A binder for the TlpA disulfide reductase family protein of Achromobacter has to grip a site built largely from loops, where exposed backbone and nonpolar side chains lie among charged residues. The chemical problem is to cover the nonpolar surface while giving a partner to each polar group taken out of water. Every structure and binding outcome described here came from computation, and none was measured.

The target sequence was: NPPPPPLVLPDLSGREQKLAAWRGNVVIVSFWATWCDPCRDEIPLMSAMAKRHREEGLRLVAVNVGEALGKITTFLAKWPVAGTVLHDRNSTVSKKWDAVGLPANYLVDRGGSIRHWHLGALDWKAANVTSVVTRMLRA

The starting minibinder, 65 residues long, was: MLIIREKIDDFVLELFKNDDDIYVIDVRLKGKKIMVFKLEFEDDYDKIKKEFEKYKKIFIAKFRQ

This is the structural model for those sequences.
């Protein structure tokens, strides 16, 4: 059970954020880009899930892959994320996480271990996805 | 602008230059776009074709059942 690759990136204000700081929470780590249509389609669903379970400790960390800050902020004004958005300006973290195509989604448990991951679009409203999330929250 | 289109089982992989001047490969399953790869290189058709074959191999190795 090797640990996940490090995730240390600035947020959109330039402040450094570390995945390790979310210990105690279940974290959706989602790699995305504005040019990725299925990523855009997922954002409102992931955000709704994160809002629904926020008091139970679910957090959304959305990692933008390799885009200019202005493009990210313009996109988010129209499609907001209910969570923290991190900036992987040179795509270094996404490569280490093997996010070879987008979207790439990872469910990190309260202890910081990746329990589930999926390359490609997910239906975040589907029972098989929601049951995995709720089981991790109750664990 | 569509450049390459290839069917693999129920998947359709399409390489094109999108409205942001980015070369992407869309992966569709039964008409629904489920995944996108971004190509990082200069405009050169020979390089585009080689990159398509590279991402096709990655898709086959990691995503196909």

In the starting model, the binder's fourth strand ran along the site, its Ile34 and Val36 forming backbone hydrogen bonds with target Ala121 and Leu102. The binder's helix and nearby loops added contacts. In each round a script made replacements in the working design, the best sequence found up to that point.

Round 1 changed arginine 28 to lysine on the binder's third strand, where the arginine had no lasting contact with the target. The replacement was expected to leave affinity intact and was not kept. Lysine also found no partner, and it preserved the positive charge.

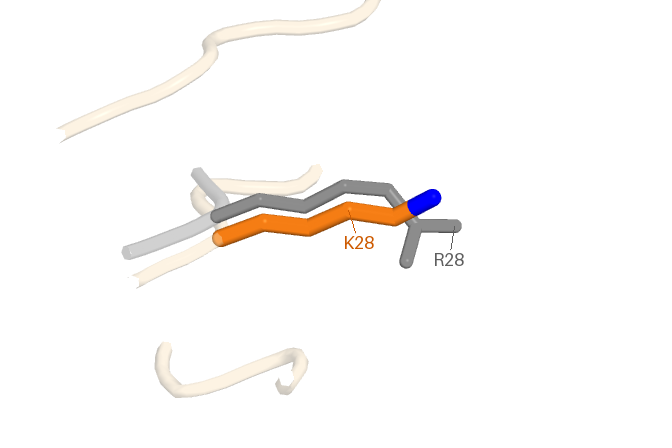
Arginine 28 to lysine, with the old side chain gray and the new one orange; target residues, blue in close-ups, are too distant to appear here. Throughout, dashed lines are the polar contacts of just the one model drawn; the text follows the consensus of the predictions, so the two can differ.

Round 2 changed methionine 35 to tryptophan on the fourth strand. The methionine lay against target Gly101, Leu119 and Gly120. Predicted affinity was similar to that of the working design, so methionine stayed. Tryptophan retained those contacts, reached target Leu102 and Pro103, and hydrogen bonded to the backbone of Gly101 and Pro103. The cost of accommodating its large ring may have offset these additions.

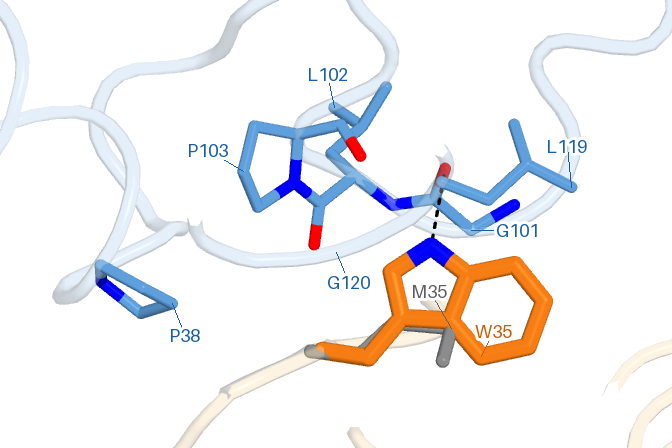
Methionine 35 to tryptophan, with target Gly101, Leu102, Pro103, Leu119 and Gly120.

Round 3 combined aspartate 20 to glutamate with valine 36 to tyrosine. The aspartate, in a loop, formed a salt bridge with target Lys71, while the valine, on the fourth strand, nestled against target Trp35, Cys36 and Pro38. The prediction placed the pair far below the working design. Glutamate kept the salt bridge, and tyrosine kept the valine's contacts and added a hydrogen bond to target Asp37. Binder Val24 gained contact with target Trp35, but binder Lys33 lost its hold on Pro38. Crowding by the ring was a plausible cause, although the two replacements could not be judged separately.

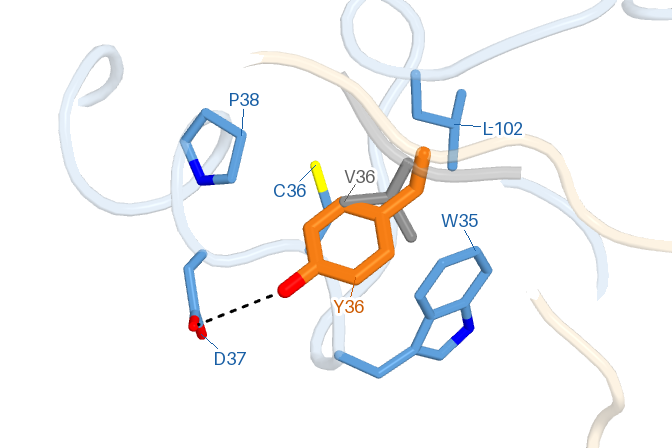
Valine 36 to tyrosine, with target Trp35, Cys36, Asp37, Pro38 and Leu102.

Round 4 changed isoleucine 34 to methionine, at the fourth-strand position that paired its backbone with target Ala121. In terms of modelled binding this was neither a gain nor a loss, and it was set aside. Methionine kept the hydrogen bond and also leaned on Ala121. A bond between backbones probably depended little on which of these side chains was present.

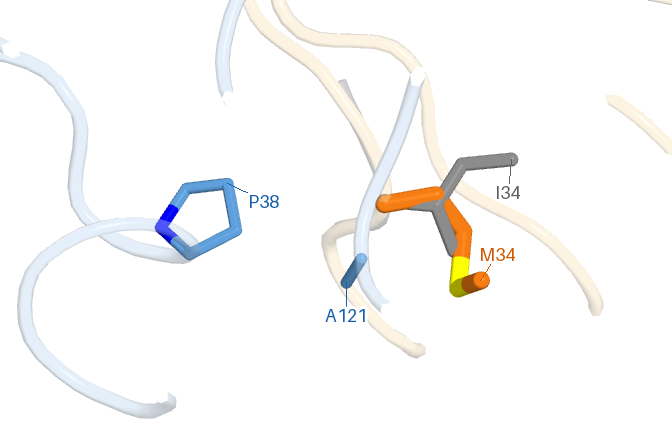
Isoleucine 34 to methionine, with target Pro38 and Ala121.

Round 5 changed asparagine 18 to phenylalanine on the second strand, where the asparagine only grazed target Trp35. In the model, the replacement appeared to leave the binder worse at binding, and it was dropped. The new ring settled against Trp35, but binder Ile22 lost its contact with that residue. One nonpolar contact may simply have displaced a better-placed one.

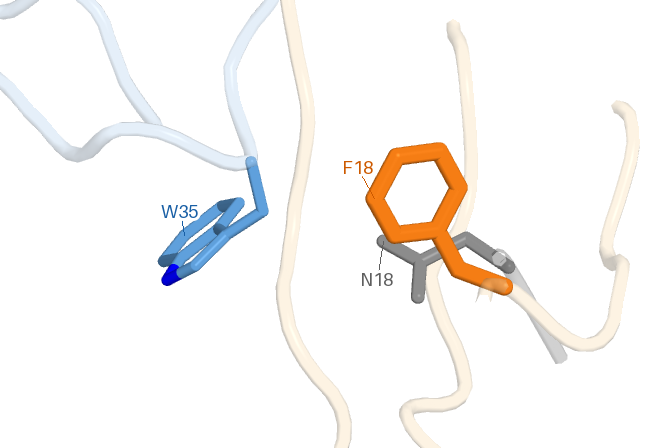
Asparagine 18 to phenylalanine, with target Trp35.

Round 6 changed methionine 35 to leucine, at the binder position facing target Gly101, Leu119 and Gly120. The replacement was expected to raise affinity, and it entered the working design. Leucine held those contacts and added target Leu102. Glycines leave backbone open to close approach, and a branched side chain, less flexible than methionine and smaller than tryptophan, may have covered this surface at less cost. Binder Lys33 also drew against target Asp37, but it had done so in earlier rounds without benefit.

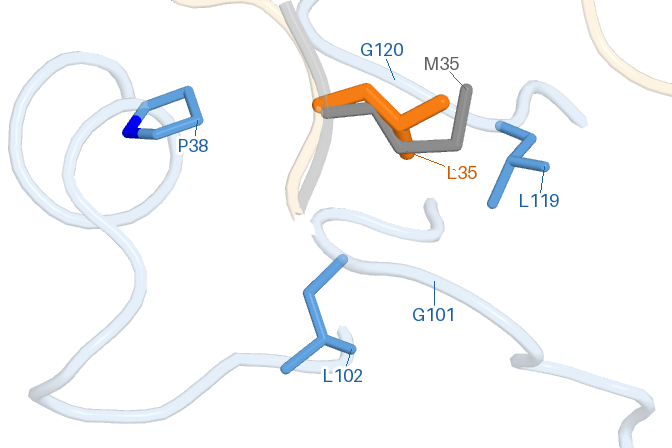
Methionine 35 to leucine, with target Gly101, Leu102, Leu119 and Gly120.

Round 7 changed arginine 5 to lysine on the first strand, where the arginine had no regular partner on the target. Computed affinity was similar, and arginine was retained. The lysine likewise stayed out of the interface.

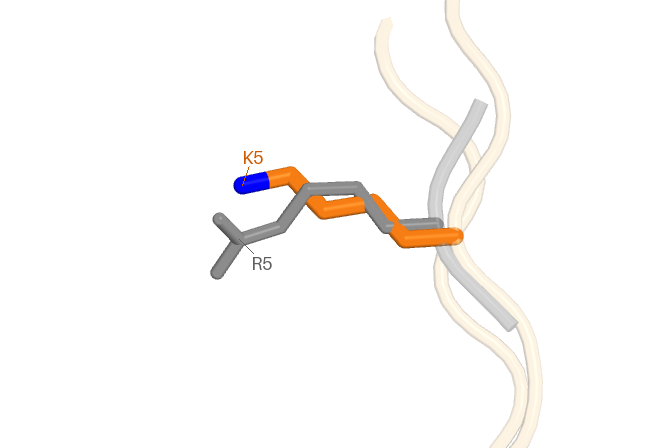
Arginine 5 to lysine, with no target residue near enough to draw.

Round 8 changed valine 36 to phenylalanine, replacing the binder side chain that met target Trp35, Cys36 and Pro38. The calculation placed this variant far below the working design. Phenylalanine touched the same residues and kept the backbone bond to target Leu102. Elsewhere, binder Ile34 gained contact with target Ala121, and binder Ile22 parted from target Trp35. This single replacement suggested that the space suited a small side chain better than an aromatic ring, which would also fit the tyrosine result.

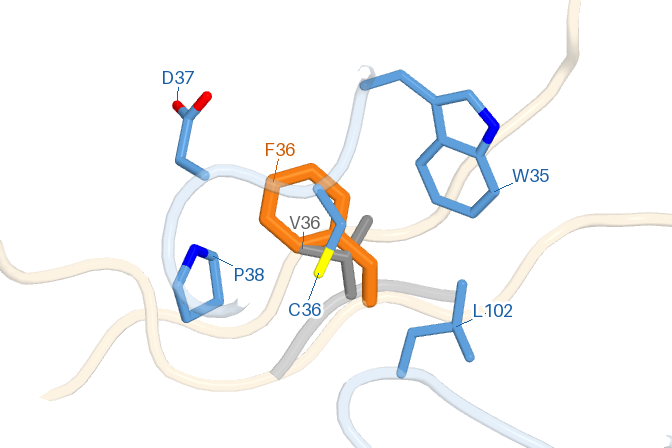
Valine 36 to phenylalanine, with target Trp35, Cys36, Asp37, Pro38 and Leu102.

Round 9 changed leucine 35 to lysine. The binder's leucine had covered target Gly101, Leu102, Leu119 and Gly120. In terms of predicted binding, this was a large step backward. The binder could no longer be placed on the target with confidence, so no new contacts could be assigned. Burying a charge on this uncharged patch would probably strip it of water with little in return.

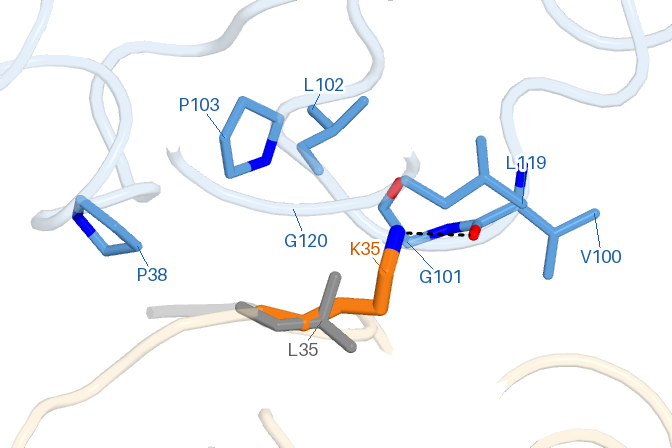
Leucine 35 to lysine, with target Val100, Gly101, Leu102, Pro103, Leu119 and Gly120.

Round 10 changed aspartate 20 to tyrosine, in the binder loop that formed the salt bridge with target Lys71. In the model the binder appeared no better or worse at binding, and aspartate stayed. Tyrosine gave up the salt bridge and rested against target Trp35 instead, so one interaction may have compensated for the other.

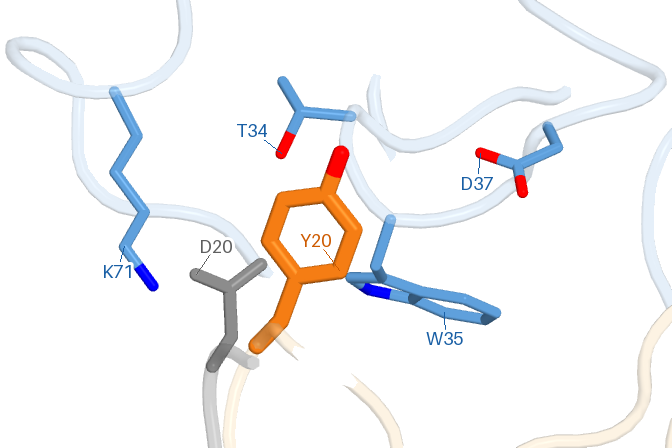
Aspartate 20 to tyrosine, with target Thr34, Trp35, Asp37 and Lys71.

Round 11 changed aspartate 10 to glutamate at a binder loop position without persistent target contact. Affinity was expected to remain intact, and the replacement was not adopted. The longer side chain carried the same charge and still engaged nothing on the target.

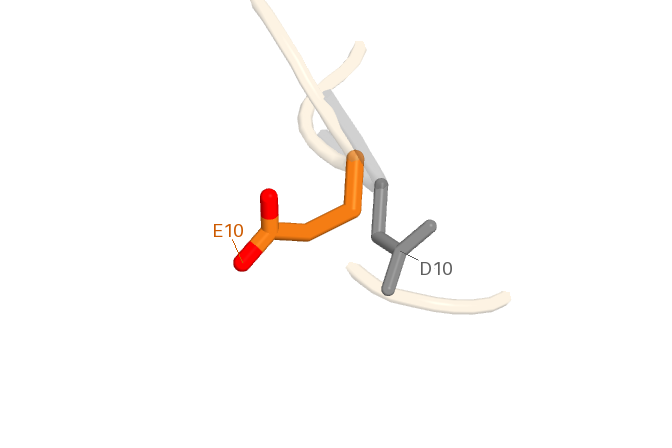
Aspartate 10 to glutamate, with no target residue near enough to draw.

Round 12 changed phenylalanine 16 to isoleucine on the second strand, where the ring made no stable contact with the target. Predicted affinity was similar, and the working design stood. Isoleucine made none either, and the position seemed to accept both nonpolar shapes.

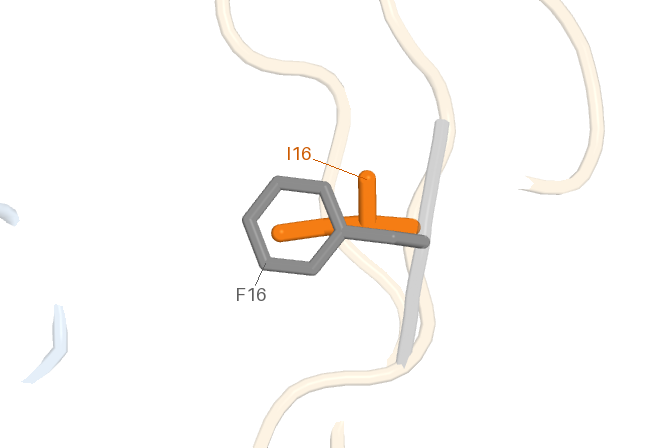
Phenylalanine 16 to isoleucine, with no target residue in drawing range.

Round 13 combined aspartate 20 to isoleucine with valine 36 to glutamine. The aspartate had paired with target Lys71, and the valine had fitted against target Trp35, Cys36 and Pro38. The prediction put the variant below the working design. Isoleucine found no lasting partner. Glutamine kept the backbone bond to target Leu102 and the contacts with Trp35 and Pro38, and it hydrogen bonded to the backbone of Asp37, but it lost Cys36. The missing salt bridge, the polar amide in a nonpolar spot, or both could have been responsible.

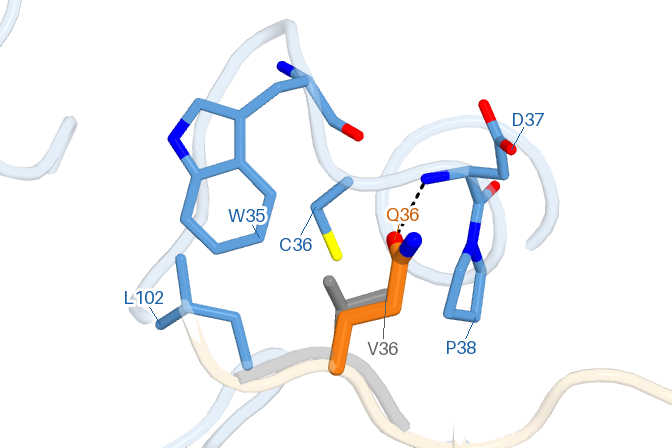
Valine 36 to glutamine, with target Trp35, Cys36, Asp37, Pro38 and Leu102.

Round 14 changed valine 24 to leucine on the third strand, where the valine just brushed target Trp35. In terms of computed binding this was an improvement, and it was carried forward alongside binder Leu35. Leucine packed against the target's tryptophan. Its extra carbon probably supplied the reach to cover more of the indole ring, and no other contact was lost.

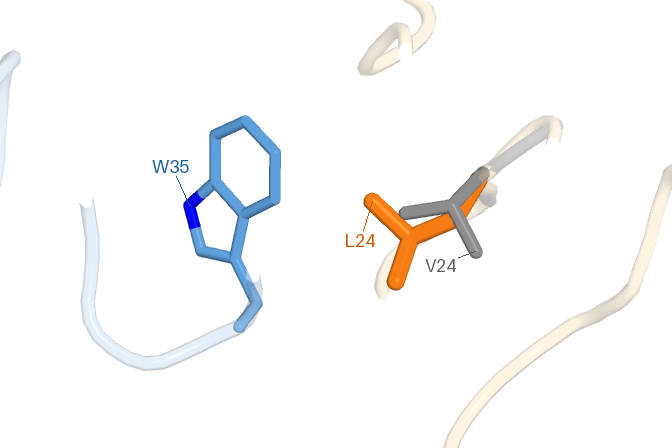
Valine 24 to leucine, with target Trp35.

Round 15 changed isoleucine 22 to leucine on the same strand. In the working design, this isoleucine now made only glancing contact with target Trp35. The modelled binder appeared no better or worse at binding, so isoleucine remained. Leucine did lie more fully against Trp35, but perhaps added little with binder Leu24 already there.

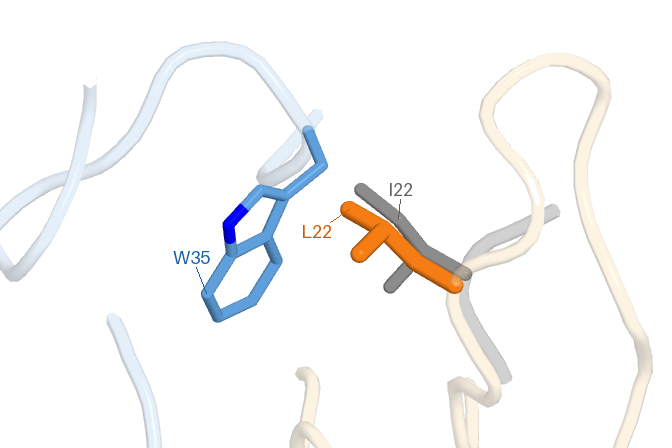
Isoleucine 22 to leucine, with target Trp35.

Round 16 paired arginine 5 to lysine with isoleucine 22 to leucine. The arginine lay outside the interface, and the isoleucine skimmed target Trp35. Together the replacements were expected to leave affinity intact, and neither was kept. Leucine again met Trp35 and lysine again had no target partner, just as when each was tried alone.

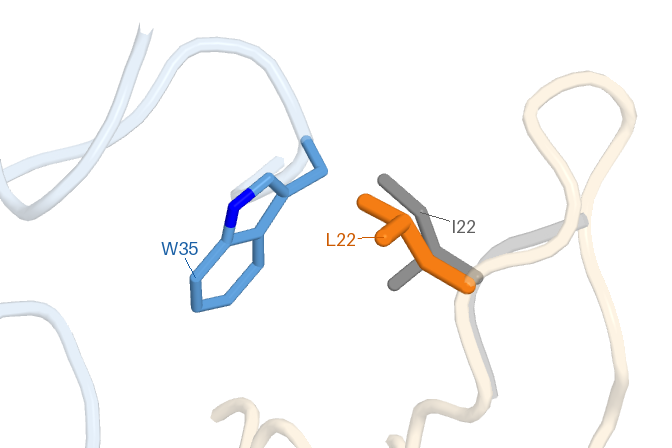
Isoleucine 22 to leucine in the paired variant, with target Trp35.

Round 17 changed aspartate 26 to asparagine at a third-strand position with no sustained target contact. Predicted affinity was similar, and aspartate was retained. The amide made no contact either, suggesting that the charge here mattered little to the target.

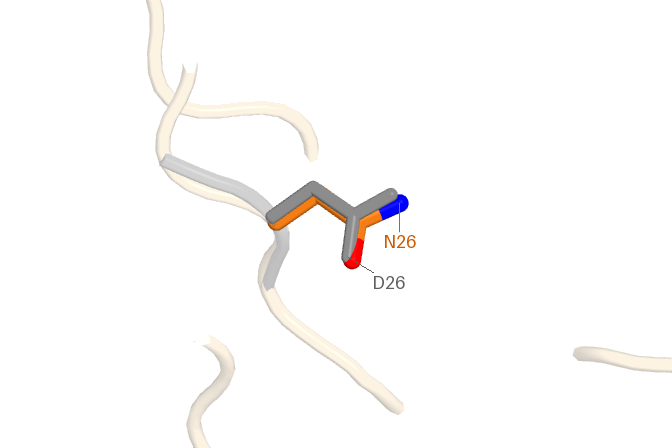
Aspartate 26 to asparagine, with no target residue near enough to draw.

Round 18 combined tyrosine 23 to phenylalanine with phenylalanine 63 to tyrosine. Binder Tyr23, on the third strand, did not engage the target, while Phe63, in the loop after the helix, rested on target Leu119. The prediction placed the pair above the working design, and both were adopted. Phe23 remained out of contact, and Tyr63 only lightly touched target His118 and Leu119. These contacts did not explain the gain, and neither replacement could be credited alone.

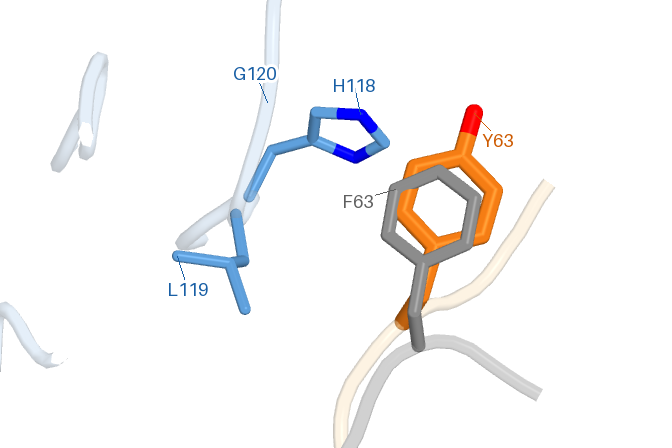
Phenylalanine 63 to tyrosine, with target His118, Leu119 and Gly120.

Round 19 changed aspartate 20 to tryptophan, again at the binder loop position paired with target Lys71. In terms of predicted binding this was a large step backward, and aspartate stayed. Tryptophan lost the salt bridge and made no steady contact in its place. Tyrosine had given up the same bridge without penalty in an earlier working design, so the difference may have lain in the lack of a compensating contact, or in the bulk of the indole.

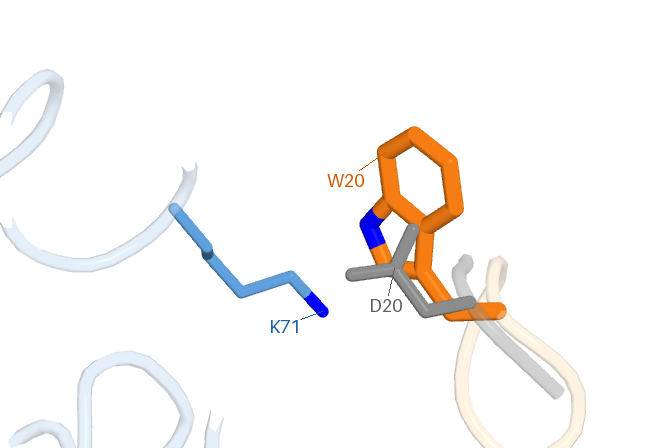
Aspartate 20 to tryptophan, with target Lys71.

The best design overall was the one that emerged from round 18: MLIIREKIDDFVLELFKNDDDIFLIDVRLKGKKILVFKLEFEDDYDKIKKEFEKYKKIFIAKYRQ

It carried methionine 35 to leucine, valine 24 to leucine, tyrosine 23 to phenylalanine and phenylalanine 63 to tyrosine. Its predicted binding was far better than that of the starting design, and its interface was modelled with confidence.

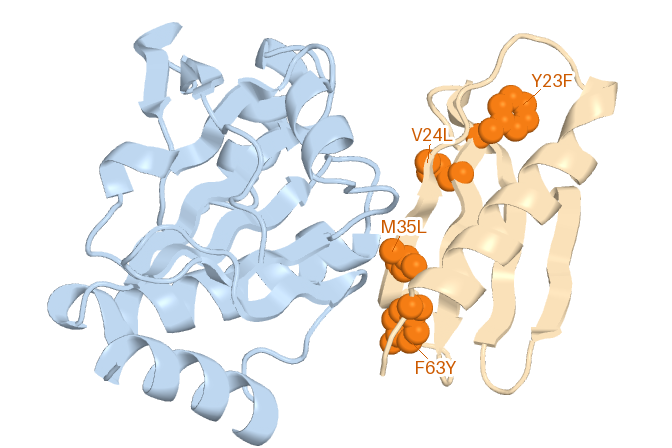
The final complex, with the target pale blue, the binder pale orange and the side chains that differ from the start shown as orange spheres.

Taken together, the predictions favored a binder anchored by its fourth strand, with backbone hydrogen bonds from positions 34 and 36 to target Ala121 and Leu102. Leucine did best at binder position 35, over the target's glycine-containing loops, and compact valine did best at position 36, against target Trp35, Cys36 and Pro38. Leucine at position 24 joined binder Lys38 in covering target Trp35, while binder Phe37 and Ile58, neither of them varied, covered target Val100. Around these contacts, binder Asp20, Lys33, Glu40 and Lys62 formed salt bridges with target Lys71, Asp37, Lys95 and Asp98, respectively. Binder Phe23 and Tyr63 were favored as a pair, for reasons that remained unclear.

The predictions argued against lysine at binder position 35, an aromatic ring or possibly a polar amide at 36, phenylalanine at 18 and tryptophan at 20. Extra contacts alone were a poor guide to predicted affinity. What the models favored for this target was nonpolar side chains of modest size, fitted around a hydrogen-bonded strand and bordered by complementary charges.